# Substitutions in a minibinder against a Pseudomonas FMN reductase-like protein

The target is an NADPH-dependent FMN reductase-like domain-containing protein from Pseudomonas.

Target sequence: MTPTVLNLAAQPTGPQRDELASRAEAFIVVVPEHSGMAPPVLKEFFVSSEYPVLAHKPALIVSISSGMGGSYPVLDLRATTYKNTKICYMPDHLIIREVEDFGPDMSSRAYAGLGKRISACVHMLELYARQLSAVRADLLGVGAAITYGM

Starting minibinder: SDDEEARELGREYITKLIFLLIPYQALVAYSGGETEEDAERLRRYLERLADKEREAAARGKSEAEILKELSKLVDEIIDEVREEVERRARRR

A model of the two together, with the target as the first chain:
């Protein structure tokens, strides 16, 4: 299965966005850090996404920073975007720093070992996706019973 | 098994896609924010990948063969973005 990339800066309409997301079994959430927080367009995506489009699907956060930061967008996403969506952020995330130092040699000191870390996170994401996909219908059923069958 | 090979190739492709985002974000940083030109460039790269996948599938290639072709194309795209980053770095 090849991934589908959703670029929120050039995003399709809301219904098209939800249809694409509904077909995915996992997400990779790429977050640039310009102001120490997740971009408003990304927050809007989570606010406007219809339950259960993202529910019980795993997500890998990839925070990208031009400097030594990158932690605050991760905290922002974990704290503020899971409750209404039921998205399941992996315990592991990636913070990629000093992107302005990127050059022709991806093996530079700044990027040493990065390939292994990315590969490991992608592998874990696949494993989470297979297991959560197997139980997703049951999880939705339990959730619906709580909401409607009190 | 063949299913395991396809999964490994898929992970390699996704890993390269994440790598592509590094030089892309460097372009954005050099511009002081994402311009319409940057967004259009990314859209075109993604369209090239989608087109390659569709063409390979139409020719009856296996999932593993498709993923190998996509990974190769991502490498080419990464090189293209890397060249643009270098051009912008020289202007600074």
């Amino acid at each position: 299965m090849t991934p589908t990339v959703l670029n929120l800066a050039a995003q399709p309409t809301g219904p098209q966005r939800d249809e694409l997301a509904s077909r995915a079994e996992a997400f990779i959430v790429v977050v640039p850090e310009h102001s120490g927080m997740a971009p408003p367009v990304l927050k809007e995506f989570f606010v406007s996404s219809e339950y259960p489009v993202l529910a019980h699907k795993p997500a890998l956060i990839v925070s990208i920073s031009s400097g030594m930061g990158g932690s605050y967008p991760v905290l922002d996403l974990r704290a503020t975007t899971y409750k209404n969506t039921k998205i399941c952020y992996m315990p592991d995330h990636l913070i990629i720093r000093e992107v302005e130092d990127f050059g022709p040699d991806m093996s530079s000191r700044a990027y040493a070992g990065l390939g292994k870390r990315i590969s490991a996170c992608v592998h874990m994401l696949e494993l989470y996706a297979r297991q959560l996909s197997a139980v997703r219908a049951d999880l939705l059923g339990v959730g619906a019973a709580i909401t409607y069958g009190m | 098994s063949d299913d395991e090979e396809a999964r490994e190739l898929g992970r390699e492709y996704i890993t390269k896609l994440i790598f592509l985002l590094i030089p892309y974000q460097a372009l954005v940083a050099y511009s002081g924010g994402e311009t319409e030109e940057d967004a259009e460039r990314l859209r075109r790269y993604l369209e090239r990948l989608a087109d390659k996948e569709r063409e390979a599938a139409a020719r009856g290639k296996s999932e593993a063969e498709i993923l190998k072709e996509l990974s190769k194309l991502v490498d080419e795209i990464i090189d293209e973005v890397r060249e643009e980053v270098e051009r912008r770095a020289r202007r600074r």

Every structure and outcome described here is a computed prediction, and none has been checked by experiment.

## Helix 1 and its neighbors

The first variant, P23L with A26M, ranks level with the starting design, which remains the current lead. In binder helix 1, Pro23 rests on the target's Phe102, whereas Leu23 meets Met106. Ala26 only grazes the target, while the longer Met26 reaches its Val99, Phe102 and Gly103. The added nonpolar contact brings no net gain.

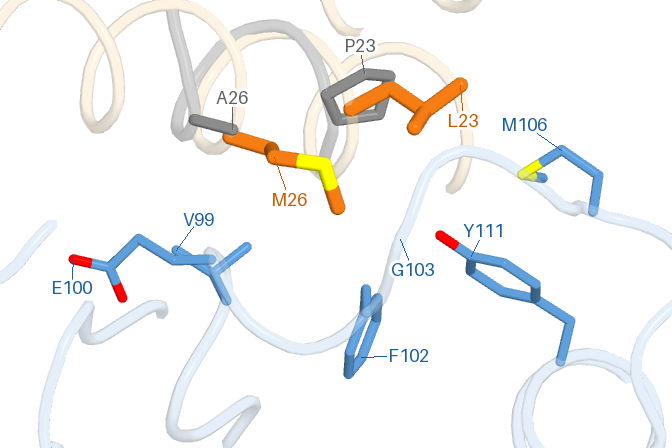
A26M and P23L near the target's Val99, Phe102 and Met106, with old side chains gray, new ones orange and target residues blue. In every panel, a dashed line is a polar contact in that particular model; the text counts only contacts that most of the models share.

Y13D with A26R is a far poorer predicted binder. Asp13 gives up the tyrosine's packing on the target's Thr2 and Pro3. Arg26 hydrogen-bonds to the target backbone at Gly103 and Pro104, but the pose shifts and the binder's Ile22 leaves target Ile96 and Phe102. The new bonds may come at the expense of hydrophobic fit, though either substitution could be responsible.

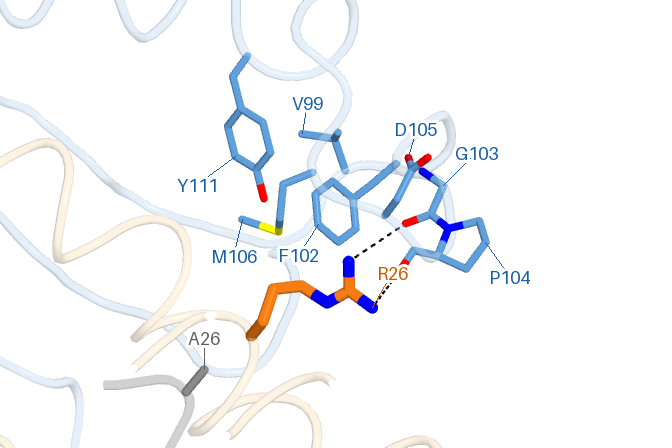
A26R beside the target's Phe102, Gly103, Pro104 and Met106.

Together, L21D and P23A are predicted to be harmless, and the current lead stays. Asp21 keeps the leucine's contact with target Val30 but not Ile64, and Ala23 lets go of target Phe102. Tolerating a carboxylate beside a valine is surprising, and suggests that neither original side chain is essential.

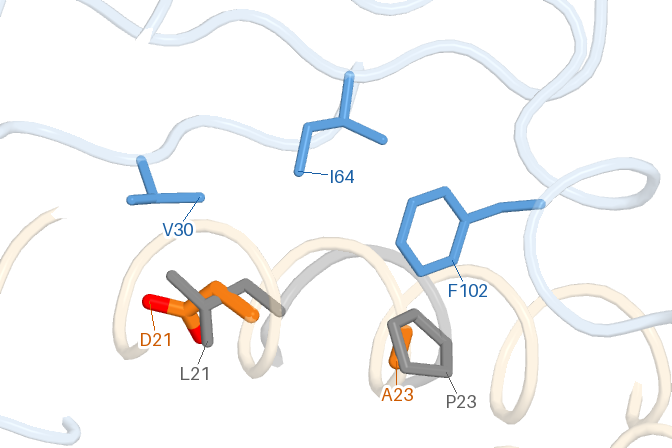
L21D and P23A with the target's Val30, Ile64 and Phe102.

Y13F with E53I scores below the current lead. Phe13 no longer sits on the target's Thr2 and Pro3, and Ile53 in helix 2 cannot make the glutamate's hydrogen bond to Thr2. The binder's Glu63 also loses its bond to the backbone of target Met1. A looser hold on the target's N-terminus is a plausible cause.

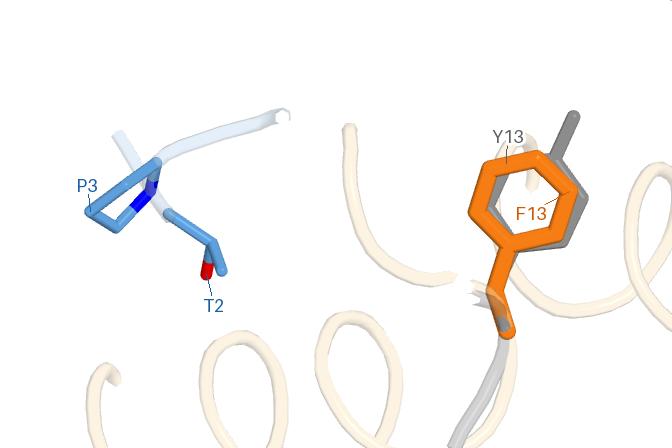
Y13F next to the target's Thr2 and Pro3.

Combining R11H and F19V leaves the ranking about the same, so neither is kept. His11 lies against the target's Val122, His123 and Glu126 as the arginine does, with a hydrogen bond to Glu126 replacing the salt bridge. Val19 is too short to cover target Met106, Leu114, Gly115 and Ile118 as Phe19 does, so that ring appears dispensable.

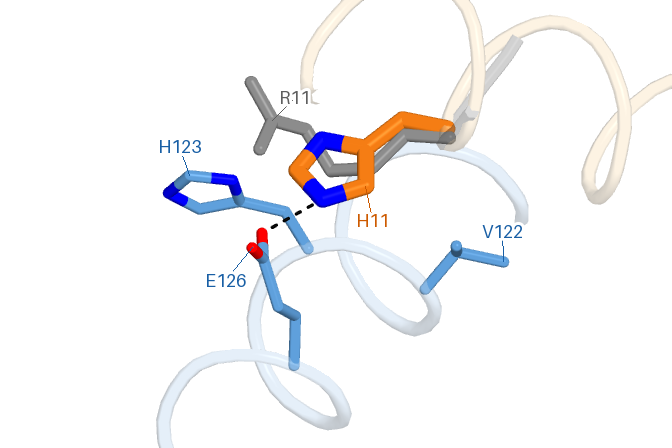
R11H against the target's Val122, His123 and Glu126.

I14K with Y30F is predicted to impair binding. Lys14 still touches the target's Pro3 and Val122, but brings a charge to a nonpolar spot. Phe30 lacks the hydroxyl that bonds to the backbone of target Glu100, and the binder's Arg7 loses its salt bridge to target Glu126. The Tyr30 bond also disappears in the harmless R11H/F19V variant, which casts more suspicion on the lysine.

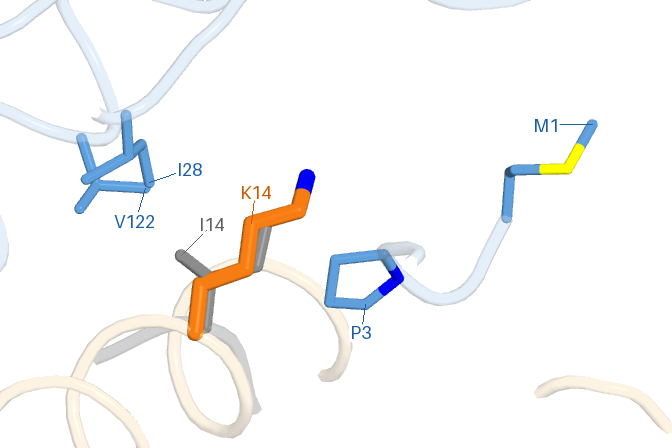
I14K near the target's Pro3, Ile28 and Val122.

Q25M and L46V together have no clear effect on predicted binding and are set aside. Met25 retains the glutamine's contact with target Ile64 and adds Val99. In helix 2, Val46 meets target Val5 just as leucine does, so a smaller hydrophobic residue seems adequate there.

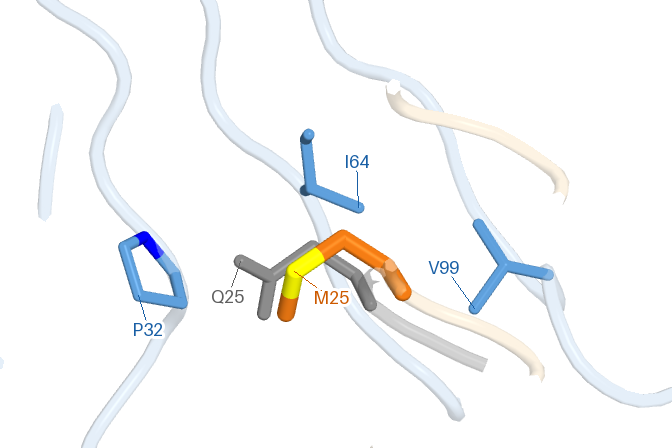
Q25M among the target's Pro32, Ile64 and Val99.

## Positions outside the contact surface

The variant carrying E4D and L42F scores alongside the current lead without replacing it. Neither position, in helices 1 and 2 respectively, holds a steady contact with the target before or after. Both substitutions preserve the residue's character, acidic or hydrophobic, which may be why they are tolerated.

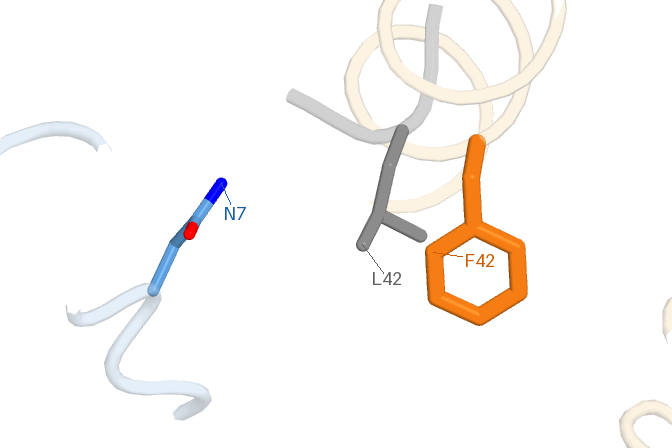
L42F with the target's Asn7.

L42Q with V85Q ranks far worse, and the complex can no longer be modelled with confidence. Neither Leu42 nor Val85, in helix 3, has a stable target contact to lose. Polar glutamines might unsettle the packing of the binder's own helices, but the interface contacts offer no explanation.

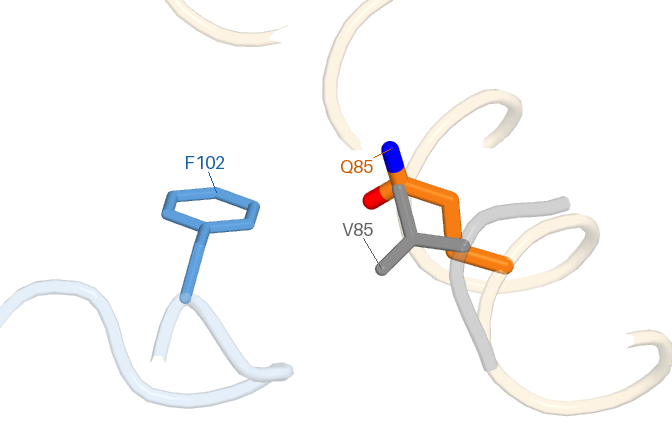
V85Q near the target's Phe102, with the variant laid onto the earlier design's pose.

## The face toward the target's strands

L17I with I22M is predicted to be harmful. Leu17 only brushes target Pro3, and Ile17 makes no lasting contact. Ile22 fits against the target's Ile96, Val99 and Phe102; Met22 keeps Phe102 but trades the other two for Tyr111 and Leu114. The binder's Ala29 and Tyr30 also release target Glu100. The branched isoleucine probably seats this end of helix 1 better.

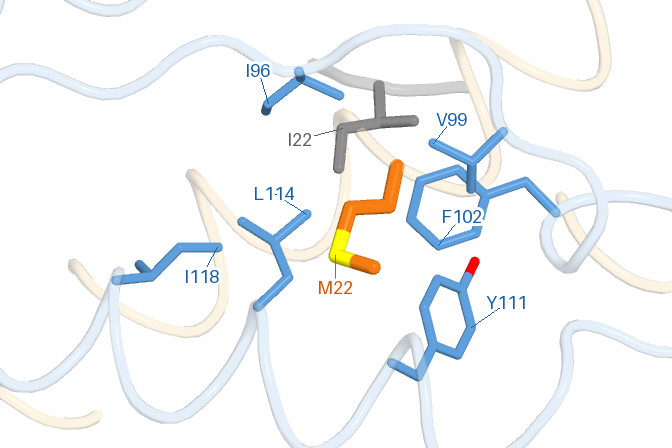
I22M with the target's Ile96, Val99, Phe102, Tyr111 and Leu114.

L21F with Q25Y is a better predicted binder and becomes the current lead. Phe21 stays on target Val30, giving up the leucine's contact with Ile64. One helical turn along, Tyr25 covers both Ile64 and Pro32 of the target, where glutamine reaches only Ile64. Aromatic rings pack well on proline and aliphatic side chains, so the pair may cover this patch more fully, although their separate shares are unknown.

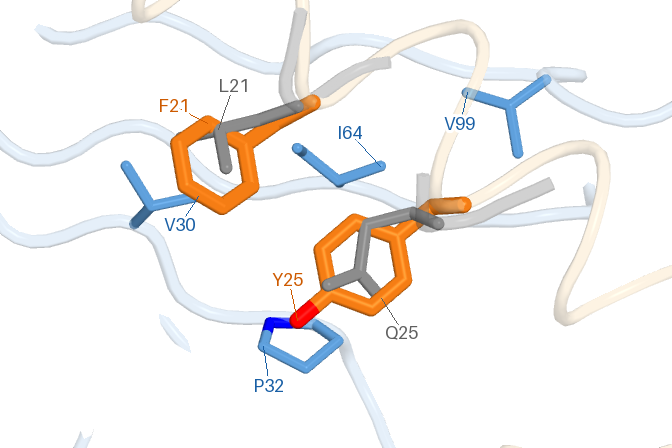
Q25Y and L21F over the target's Val30, Pro32 and Ile64.

I18F with R43H scores below this new lead. Ile18 nestles among the target's Ile28, Val62 and Ile118. Phe18 exchanges Ile28 for Leu94, while the binder's Phe21 comes off target Val30 and its Ile22 off Leu114, hinting that the ring crowds the site. His43 forfeits only the arginine's faint touch on target Asn7.

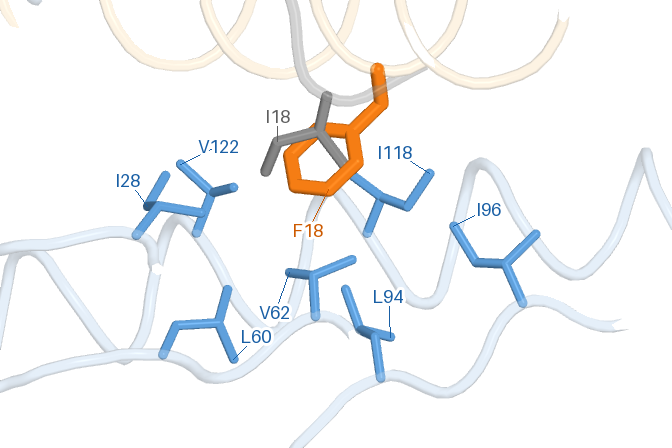
I18F among the target's Ile28, Val62, Leu94 and Ile118.

Y25M and I66Q together rank worse. Met25 contacts the same target residues as the tyrosine, Pro32 and Ile64, and position 66 in helix 3 stays clear of the target, so the contacts do not explain the drop. A flexible chain may fit less snugly than a ring, or Gln66 may weaken the binder's fold.

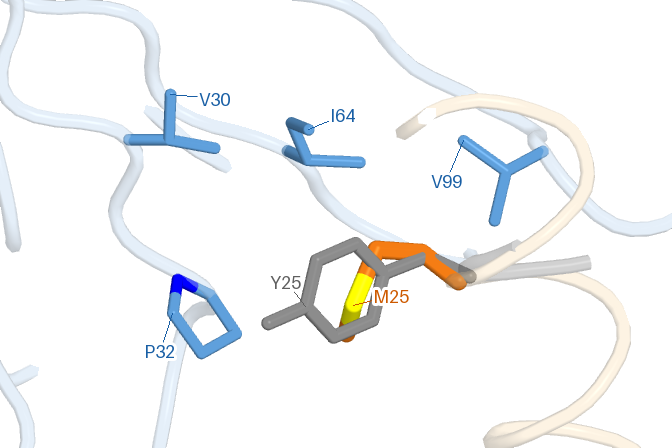
Y25M beside the target's Pro32 and Ile64.

## Helices 2 and 3

Pairing L46Q with L67I is predicted to impair binding. Gln46 keeps the leucine's packing on target Val5 and adds a hydrogen bond to its backbone, while Ile67 loses the leucine's contact with target Thr2. The binder's Ile18 and Ile22 also lose touch with target Val62 and Leu114, respectively. The new bond apparently fails to make up for the lost packing.

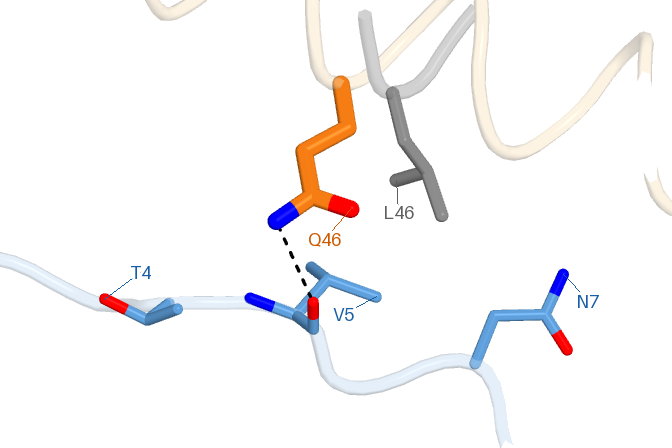
L46Q near the target's Thr4, Val5 and Asn7.

The variant with L46R and R82K is likewise a poorer predicted binder. Arg46 scarcely meets target Val5, and Lys82 rests on target Phe102 instead of the arginine's partner, Met106. Across the variants, position 46 seems to prefer a hydrophobic side chain, though each substitution there has a companion that could affect the result.

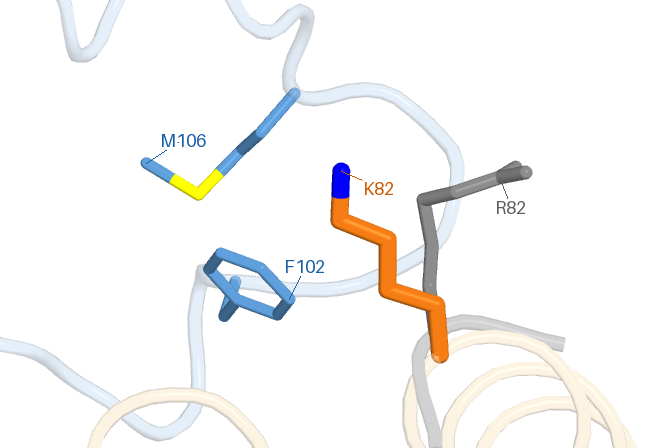
R82K with the target's Phe102 and Met106.

## Along the length of helix 1

G10N with F19M is predicted to improve binding, and both are carried forward. Gly10 has no steady target contact, whereas Asn10 hydrogen-bonds to the backbone of target Met1. In the current lead Phe19 only skims the target's Leu114 and Ile118; the more flexible Met19 settles against Tyr111 and Gly115. Either change could supply the gain, and replacing glycine may also steady the helix.

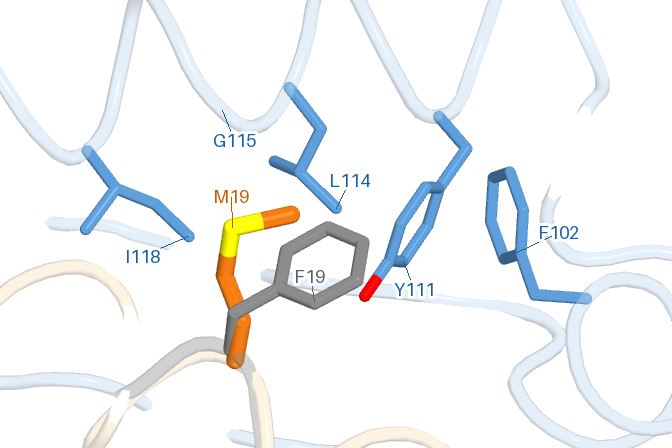
F19M near the target's Tyr111, Leu114, Gly115 and Ile118.

D3E with A29S scores above the current lead and takes its place. Position 3 stays away from the target with either acid. Ala29 makes only glancing contact with target Ser66, but Ser29 packs against target Glu100 and hydrogen-bonds to it, and the binder's Ala26 now meets target Val99. A small hydroxyl suits this acidic neighbor and is the likelier source of the gain, though glutamate also favors helices more than aspartate does.

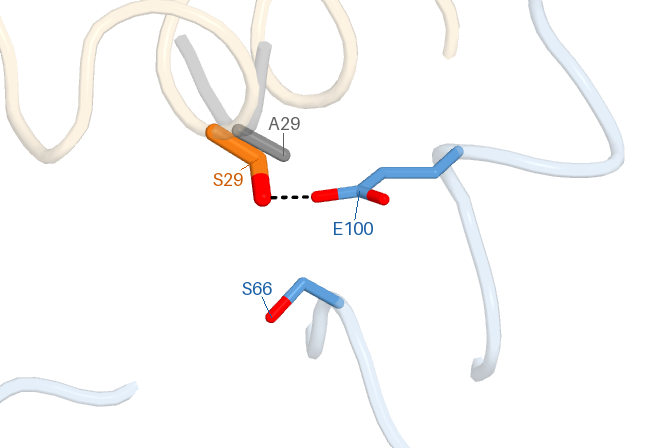
A29S with the target's Ser66 and Glu100.

## The resulting complex

The best design carries D3E, G10N, F19M, L21F, Q25Y and A29S. It ranks far better than the starting design, and its interface is predicted with confidence.

Final sequence: SDEEEARELNREYITKLIMLFIPYYALVSYSGGETEEDAERLRRYLERLADKEREAAARGKSEAEILKELSKLVDEIIDEVREEVERRARRR

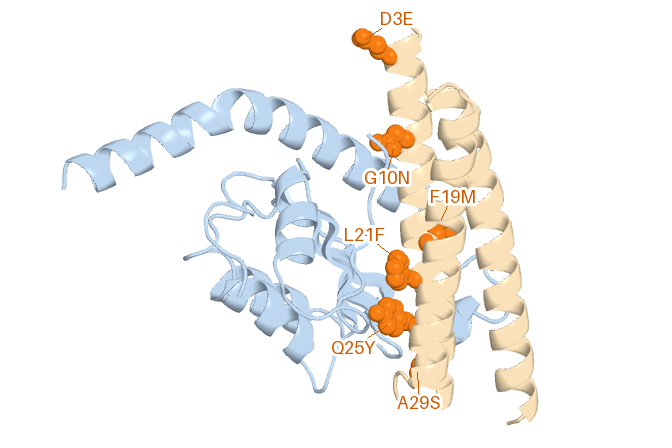
The whole final complex, with the target pale blue, the binder pale orange and side chains that differ from the start as orange spheres.

## What this target wants from a binder

The predictions favor a long helix with a hydrophobic center. Branched aliphatic residues carry that center: binder Ile14 on target Pro3 and Val122, Ile18 on Ile28, Val62 and Ile118, and Ile22 on Ile96, Val99 and Leu114. Beside them, the favored design has aromatics at 21 and 25 over the target's Val30, Pro32 and Ile64, and a flexible methionine at 19 against target Gly115.

Polar side chains suit the ends. Binder Arg7 and Arg11 pair with target Glu126, although histidine is tolerated at 11, and Ser29 and Tyr30 hydrogen-bond to target Glu100. The target's N-terminal stretch is held by binder Tyr13, Glu53, Leu67 and a hydrophobic residue at 46. Asn10 accompanies a gain, but its bond to target Met1 is not evident in the final model.

Since all substitutions come in pairs, the warnings are provisional. The predictions disfavor a charge at binder position 14, an aromatic at 18, methionine at 22, polar residues at 46, and loss of the contacts with target Thr2 and Pro3. The largest setbacks come from Asp13 with Arg26, which shifts the pose, and from glutamines at 42 and 85, suggesting that hydrophobic residues can matter even without steady target contact.